A helical minibinder against holo-[acyl-carrier-protein] synthase

The chemical problem at this site is to cover a stretch of beta sheet where hydrophobic side chains lie among serines and polar backbone groups. A helical binder has to shield the former from water while finding hydrogen-bond partners for any of the latter that it buries. The target is holo-[acyl-carrier-protein] synthase from an unclassified member of candidate division Zixibacteria, and the binder has 63 residues. All structures and binding effects described here are computed predictions, and none has been measured.

Target sequence: MAKAKNSIGIDLVEVSKIQASHKRFGRRFLAKVLTKGEMAYCRRKRNFYQSISVRFAAKEAFKKALSIYWAKSISWQEVEVTVNKNKVPELKLSPRLRRILGNKQIALSLSHTENFAVAVVLISSIHNS

Starting binder: EEEYRTEAEFEAFLRRAKEKGNIDEEVFRELRSSFRSLMRSGEMNEEAGRLFLKALRRLFRRR

Predicted starting complex, target first:
């Protein structure tokens, strides 16, 4: 019986560093970090780099929260930030990651300014209510 | 002093969230450790700290 544990990850990203990486590595950087759906979404936003930065932060925060359940590397493409009908961001996981986490719930909060993006990811067990 | 005020607000928020049952002891310790690590590394400033508080308040306000 595995102990029911909640886990949280946080990450902070300087928007200028994301912008610099895009300038240096071009589309290769964006294609590495973003899914095609995320890329399409970010291209429509006035705050292009902030939108990318929060997604970068979300994936880093998720990896940190995941680490108590799964310590091995994961692909950037296995985690996708989506936005539901109420404009609330959510994480969509690959079938592999969903299997690793089972029925655990994932909560995501994103925020940014012109200069910074932050993400908070909470992974919680249904039985640890 | 601005940076101390943000840290105090963060600690107070975490303690209150734990007392209300919004986070357990494990989440509390991980958040505190992560925040202190960012502060120690120089990556966390007043703007970033307030942004984290905003994100945390949003995360837990739904309940």
């Amino acid at each position: 019986m595995a102990k029911a544990k909640n886990s949280i990850g946080i990450d902070l990203v300087e928007v200028s560093k994301i912008q610099a990486s895009h300038k240096r590595f071009g589309r290769r950087f964006l294609a590495k970090v973003l899914t095609k759906g995320e890329m399409a979404y970010c291209r429509r936003k006035r705050n292009f780099y902030q939108s990318i930065s929060v997604r970068f932060a979300a994936k880093e925060a998720f990896k940190k929260a995941l680490s108590i359940y799964w310590a091995k590397s994961i692909s950037w493409q296995e985690v996708e930030v989506t936005v539901n009908k109420n404009k609330v961001p959510e994480l969509k996981l690959s079938p592999r990651l969903r299997r690793i986490l089972g029925n655990k719930q994932i909560a995501l909060s994103l925020s940014h300014t012109e200069n910074f993006a932050v993400a908070v990811v909470l992974i919680s067990s249904i039985h640890n209510s | 002093e601005e940076e101390y005020r943000t840290e105090a607000e963060f600690e107070a928020f975490l303690r209150r969230a734990k007392e209300k049952g919004n986070i357990d002891e494990e989440v509390f310790r991980e958040l505190r450790s992560s925040f202190r690590s960012l502060m120690r590394s120089g990556e966390m400033n007043e703007e970033a700290g307030r942004l984290f508080l905003k994100a945390l308040r949003r995360l837990f306000r739904r309940r």

The binder's second helix runs along target K5 to I10, while its third lies across target A107 to V120 and also reaches target I10 to L12. Residues belong to the binder unless labelled as the target's. Each variant is built on and compared with the reference, meaning the best design so far, initially the starting binder.

Variant 1. E26K/K54G reverses the charge of a glutamate resting against target K5 and removes a lysine that grazes target S111. There is reason to expect much weaker binding. No reliable bound arrangement emerges. Repulsion from target K5 and a third helix loosened by glycine are both plausible causes.

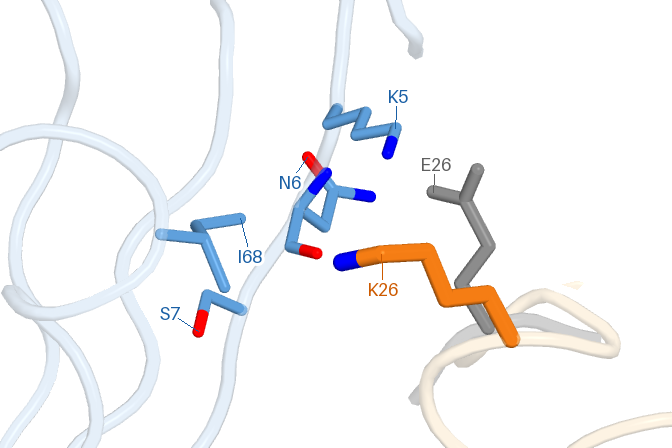
E26K overlaid on the reference pose near target K5, N6, S7 and I68, with the old side chain gray, the new one orange and target residues blue. These views use one predicted model apiece and draw its polar contacts as dashes; the description keeps to bonds found in a majority of the models.

Variant 2. L38F/L51K/R62K changes L38, which touches target I10, R62, which brushes target V88, and L51, which nestles among target S111 to T113 and F116 to V118. The mutations severely compromise predicted affinity. The binder cannot be placed with confidence. The likeliest cost is burying a charge at position 51, although that change is not isolated.

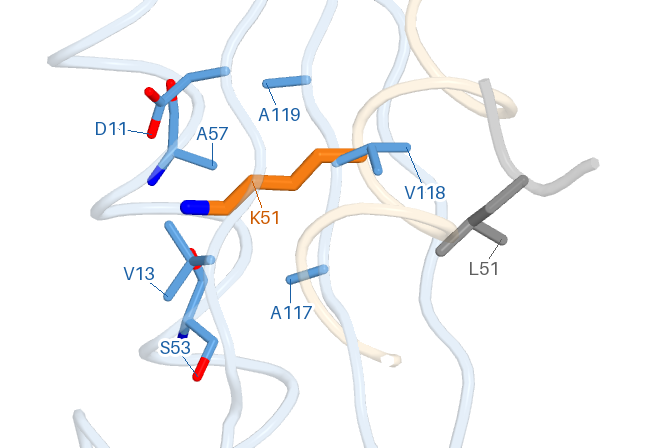
L51K overlaid on the reference pose, with target D11, V13, A117 and V118 among the residues drawn.

Variant 3. F35I/L51R replaces the same leucine along with a phenylalanine at the fringe of target I10. Placed in the reference, the pair shifts modelled binding very unfavorably. The pose is uncertain, and arginine probably suits the leucine's enclosed position no better than lysine does.

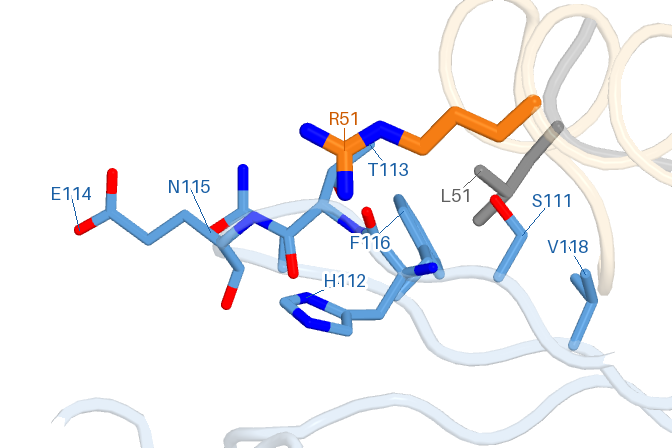
L51R overlaid on the reference pose beside target S111 to F116 and V118.

Variant 4. L51W alone changes the leucine lying against the target hairpin from S111 to V118. When it is introduced, predicted binding declines sharply, and no dependable complex results. Hydrophobic character is apparently not enough here. Together with the lysine and arginine variants, this suggests a need for a nonpolar side chain of about leucine's size and shape.

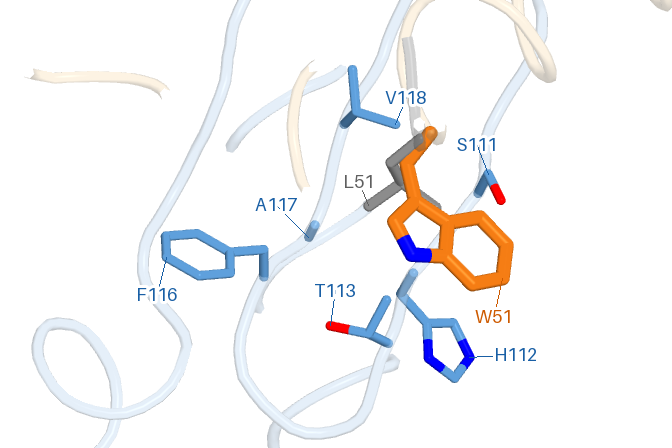
L51W with target S111, H112, T113, F116, A117 and V118.

Variant 5. F13L/S34I/R58E alters F13, which has no stable target contact, S34, which meets target I10, and R58, which hydrogen-bonds to the backbone of target L110. Computationally, this binder compares very poorly with the reference. Its placement is unresolved. Glutamate cannot donate a hydrogen bond to a backbone carbonyl as arginine can, though the other mutations may contribute too.

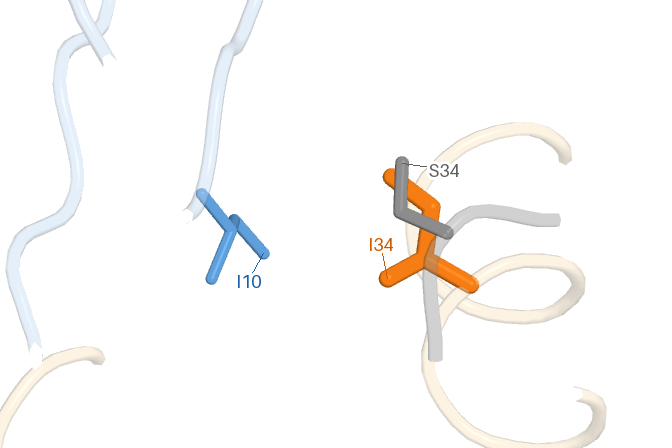
S34I beside target I10.

Variant 6. E30G/S34L/L56F removes a glutamate that hydrogen-bonds to target S7 and touches target I8, and enlarges the residues facing target I10 and V120. Predicted affinity is greatly weakened. With no trustworthy pose, a helix destabilized by glycine cannot be distinguished from crowding by the larger side chains.

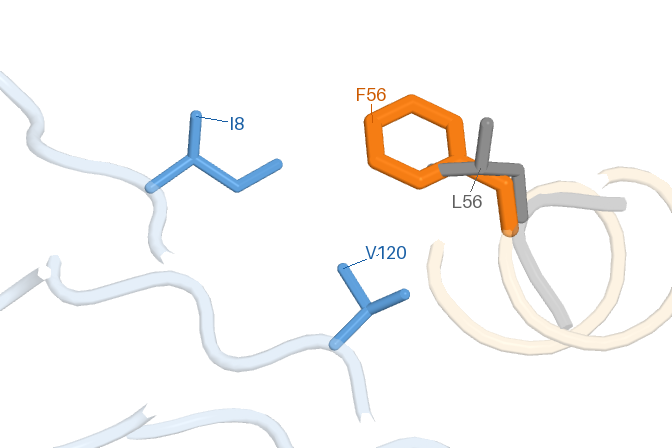
L56F with target I8 and V120.

Variant 7. E30W/K54N changes the glutamate beside target S7 and I8 and the lysine near target S111. Binding is expected to be much weaker. The new contacts cannot be assigned. Tryptophan may be too bulky against the strand, and asparagine generally supports a helix less well than lysine.

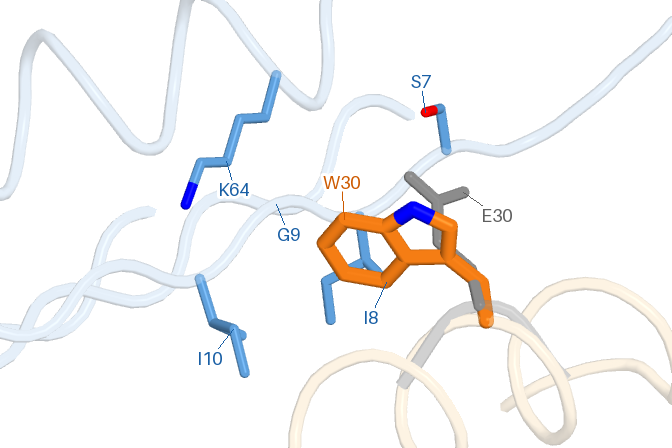
E30W overlaid on the reference pose near target S7 to I10 and K64.

Variant 8. E43Q/R58M neutralizes both a loop glutamate that skims target L12 and the arginine bonded to the backbone of target L110. The mutations cut predicted affinity steeply, leaving no well-defined complex. Methionine keeps much of arginine's reach but has no side-chain donor, which again suggests that the backbone hydrogen bond matters.

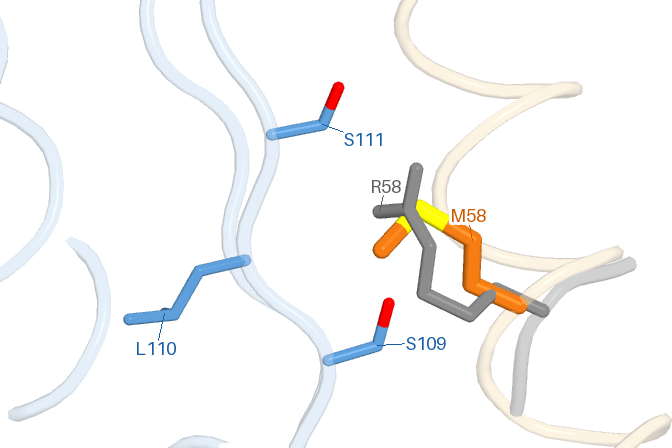
R58M with target S109, L110 and S111.

Variant 9. M44E/A48P changes two neighbors of target L12, with M44 touching it lightly and A48 sitting against it. In the reference, the pair shifts computed binding far in the unfavorable direction. No convincing pose is found. Proline may distort the start of the third helix, while glutamate brings charge toward a hydrophobic patch.

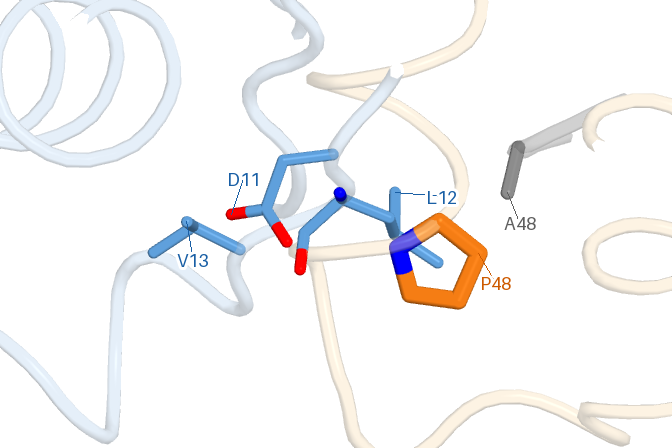
A48P overlaid on the reference pose beside target D11, L12 and V13.

Variant 10. E43R/N45L/R58A replaces E43 near target L12, N45 against target F116 and R58 at the backbone of target L110. When these are introduced, predicted binding falls a long way. The bound geometry is uncertain. As in variants 5 and 8, position 58 loses its donor, though always alongside other mutations.

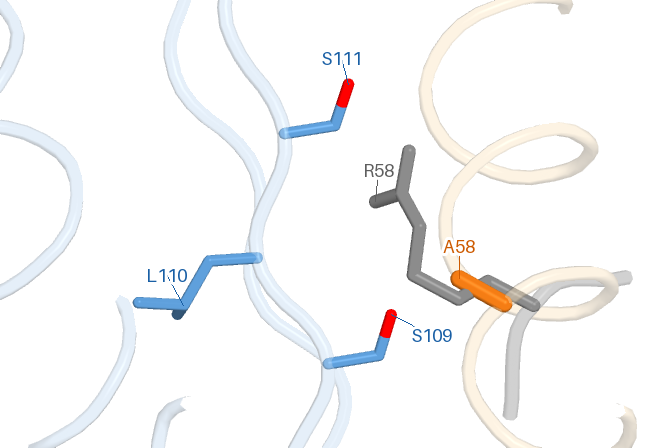
R58A with target S109, L110 and S111.

Variant 11. F52L shrinks a third-helix residue that contacts target I10, D11, L12 and V118. Computationally, this binder compares favorably with the reference and replaces it. L52 retains target I10 and V118, and binder F60 now reaches target I8. The smaller side chain may let the helix settle better onto the sheet, even though it touches less of the target itself.

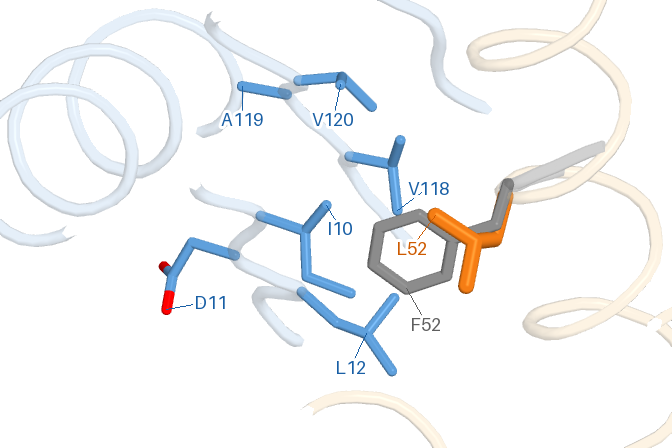
F52L with target I10 to L12 and V118 to V120.

Variant 12. L53I/R58K changes a leucine with no persistent target contact and the arginine bonded to the backbone of target L110. Predicted affinity improves, and both mutations are carried forward. K58 keeps the hydrogen bond, which glutamate, methionine and alanine side chains cannot donate. I53 stays off the interface, and F60 loses its contact with target I8. The contacts suggest why lysine is tolerated but do not explain the gain.

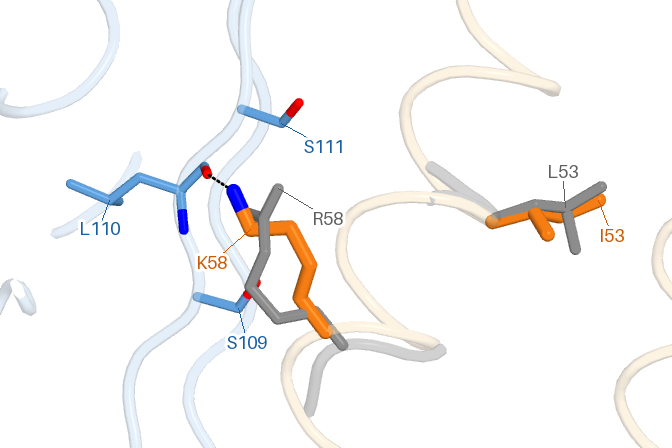
R58K and L53I with target S109, L110 and S111.

Variant 13. A48P/L56I alters the alanine now resting on target L12 and F116 and the leucine on target V120. There is reason to expect far weaker binding. The binder has no reliable placement. Proline at 48 is again suspect, though beta-branched isoleucine could also disturb the helix or its packing.

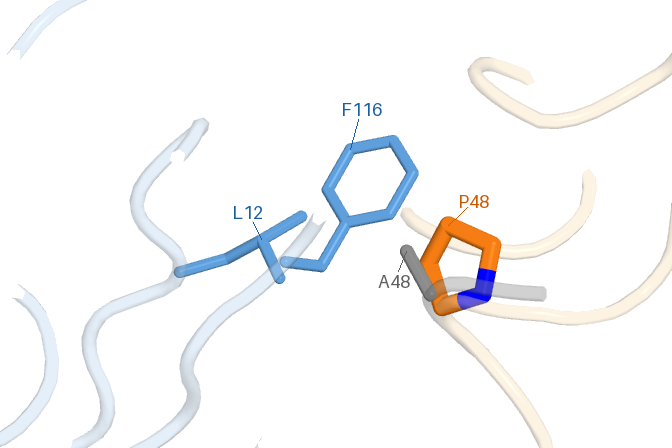
A48P with target L12 and F116.

Variant 14. V27F/E43P/A48L changes V27, against target N6 and I8, and two residues by target L12 and F116, where E43 makes slight contact and A48 sits closely. The mutations badly compromise modelled affinity, and the pose is undetermined. Crowding at 27 or 48, or a loop constrained by proline, could each be responsible.

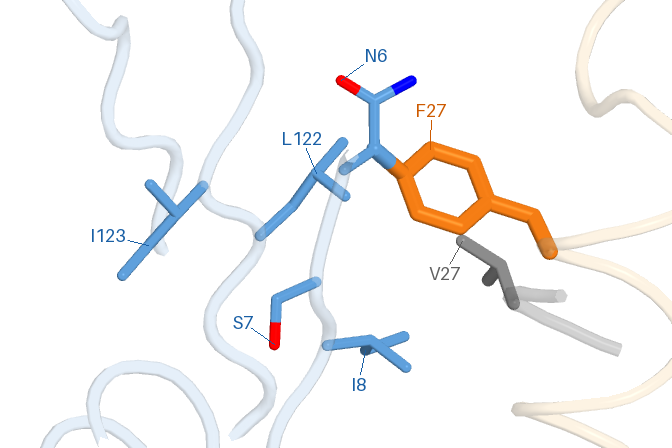
V27F with target N6, S7, I8, L122 and I123.

Variant 15. R63L replaces the terminal arginine, which has no consistent target contact in the reference. It leaves predicted binding about where it was and is not kept. L63 does touch target L122, but a contact made by a presumably mobile chain end may be worth little.

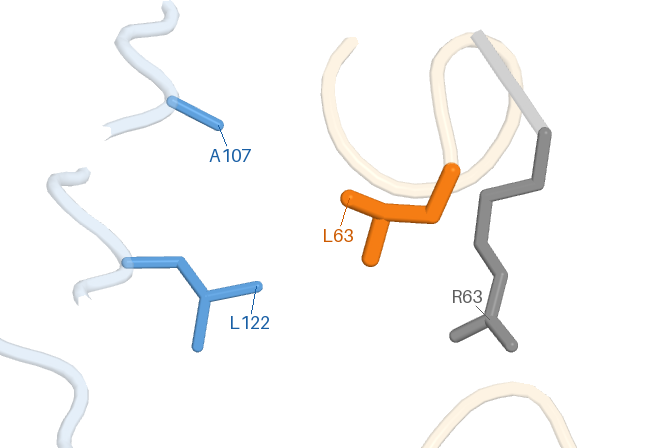
R63L with target A107 and L122.

Variant 16. V27I/L38F/E43K changes V27 on target N6 and I8, L38, now on target L12, and E43 at the edge of target L12 and F116. When they are introduced, predicted binding improves, and this variant becomes the reference. I27 lies against target S7 and I8, F38 spans target I10 to L12, and K43 hydrogen-bonds to the backbone of target L12. L52 and A55 gain packing against target V118, while E30 loses its hydrogen bonds to target S7 and I8, and S34 eases away from target I10. Fuller coverage and the new hydrogen bond probably outweigh those losses, but no single mutation can take the credit. The presence of L38F here also strengthens the case against L51K in variant 2.

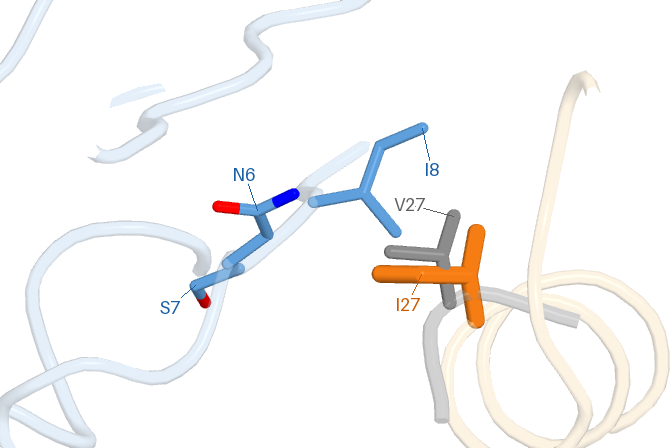
V27I with target N6, S7 and I8.

Variant 17. E9D/S34F changes a first-helix glutamate with no lasting target contact and the serine that now only grazes target I10. Computationally, this binder falls far below the reference. D9 stays off the interface and F34 contacts target I10, but F38 loses target I10 and D11, and the salt bridge from E26 to target K5 disappears. The two phenylalanines, a helical turn apart, may compete for the same surface.

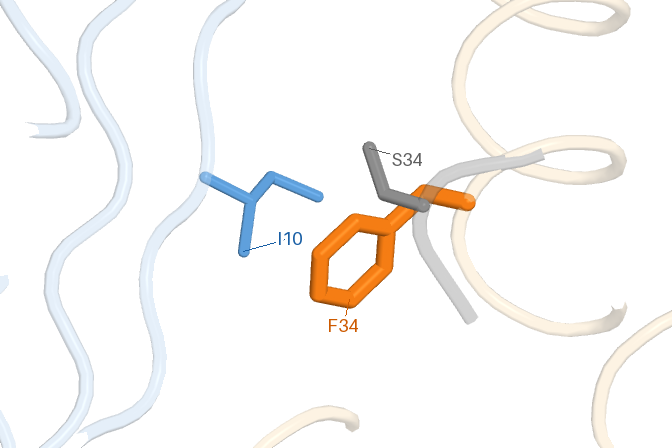
S34F beside target I10.

Variant 18. E19R/S34F/K54R combines the same substitution near target I10 with changes to E19, off the interface, and K54, which brushes target S111. Predicted affinity is much weaker. Neither arginine adds a contact. F34 again meets target I10 as F38 loses target I10 and D11, and K43 loses its bond to target L12. The repeated pattern implicates S34F, although it is never tested alone.

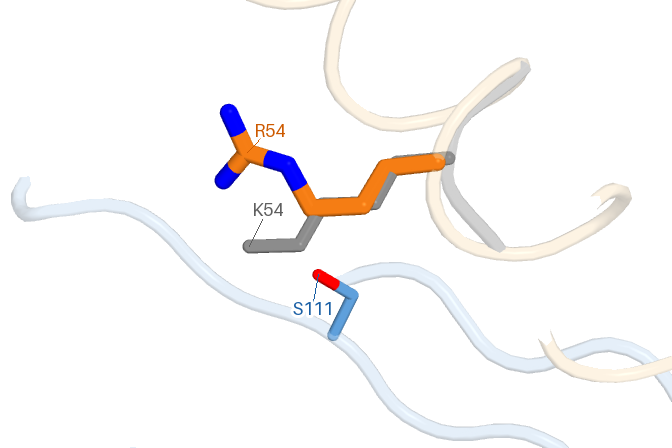
K54R beside target S111.

Variant 19. E30Y/L52F replaces a glutamate now only just touching target I8 and restores phenylalanine where L52 meets target I10 and V118. Binding is expected to be weaker, so the reference stands. Y30 covers target I8 to I10 and hydrogen-bonds to the backbone of target I10, while F52 trades target V118 for target L12. However, I27 loses target S7, F38 loses target I10, and K43 gives up its backbone bond and lies near the like charge of target K17. The larger rings may unseat existing contacts, and undoing F52L could account for the decline without tyrosine being harmful.

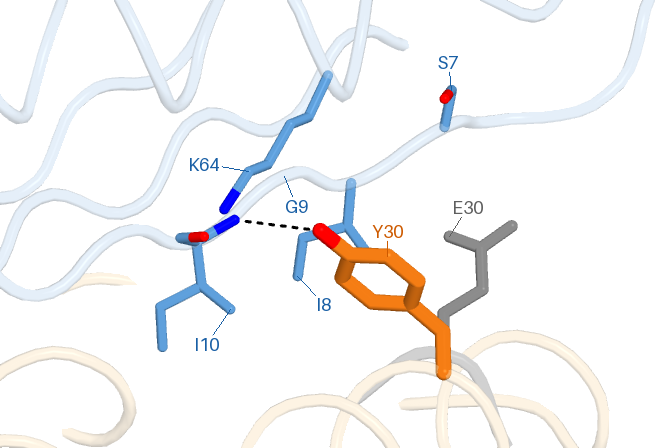
E30Y with target S7 to I10 and K64.

The best design overall is variant 16, which carries V27I/L38F/E43K/F52L/L53I/R58K. Its predicted binding is far better than that of the starting binder, and its interface is modelled with confidence.

Final binder: EEEYRTEAEFEAFLRRAKEKGNIDEEIFRELRSSFRSFMRSGKMNEEAGRLLIKALRKLFRRR

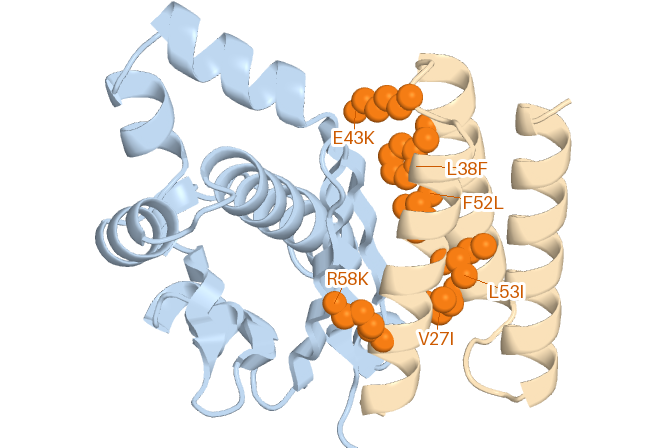
The whole final complex, with the target pale blue, the binder pale orange and the side chains that differ from the start as orange spheres.

The predictions favor a third helix with an aliphatic face of moderate size. L51 fits the target hairpin from S111 to V118, L52 covers target I10 and V118, L56 meets target V120, and L59 spans target A107 to S109, V120 and L122. Single mutations support leucine over tryptophan at 51 and over phenylalanine at 52. Small residues complete this face, with A48 against target L12 and F116 and A55 against target V118. On the second helix, the favored combination places I27 and L31 on target I8 and an aromatic F38 across target I10 to L12.

Around this patch, the predictions favor long hydrogen-bond donors that reach the target backbone: K58 to target L110 and K43 to target L12. The final model also has R62 bonded to the backbone of target L108, E47 bonded to target T113 and N115, and E26 paired with target K5, though their separate contributions are untested.

The predictions disfavor charge or a large ring at 51, proline or leucine at 48, bulky hydrophobic residues at 34 and loss of the donor at 58, with most of these cautions inferred from combined mutations. They favor added packing that preserves the main neighboring contacts, especially where several binder side chains converge on target I10.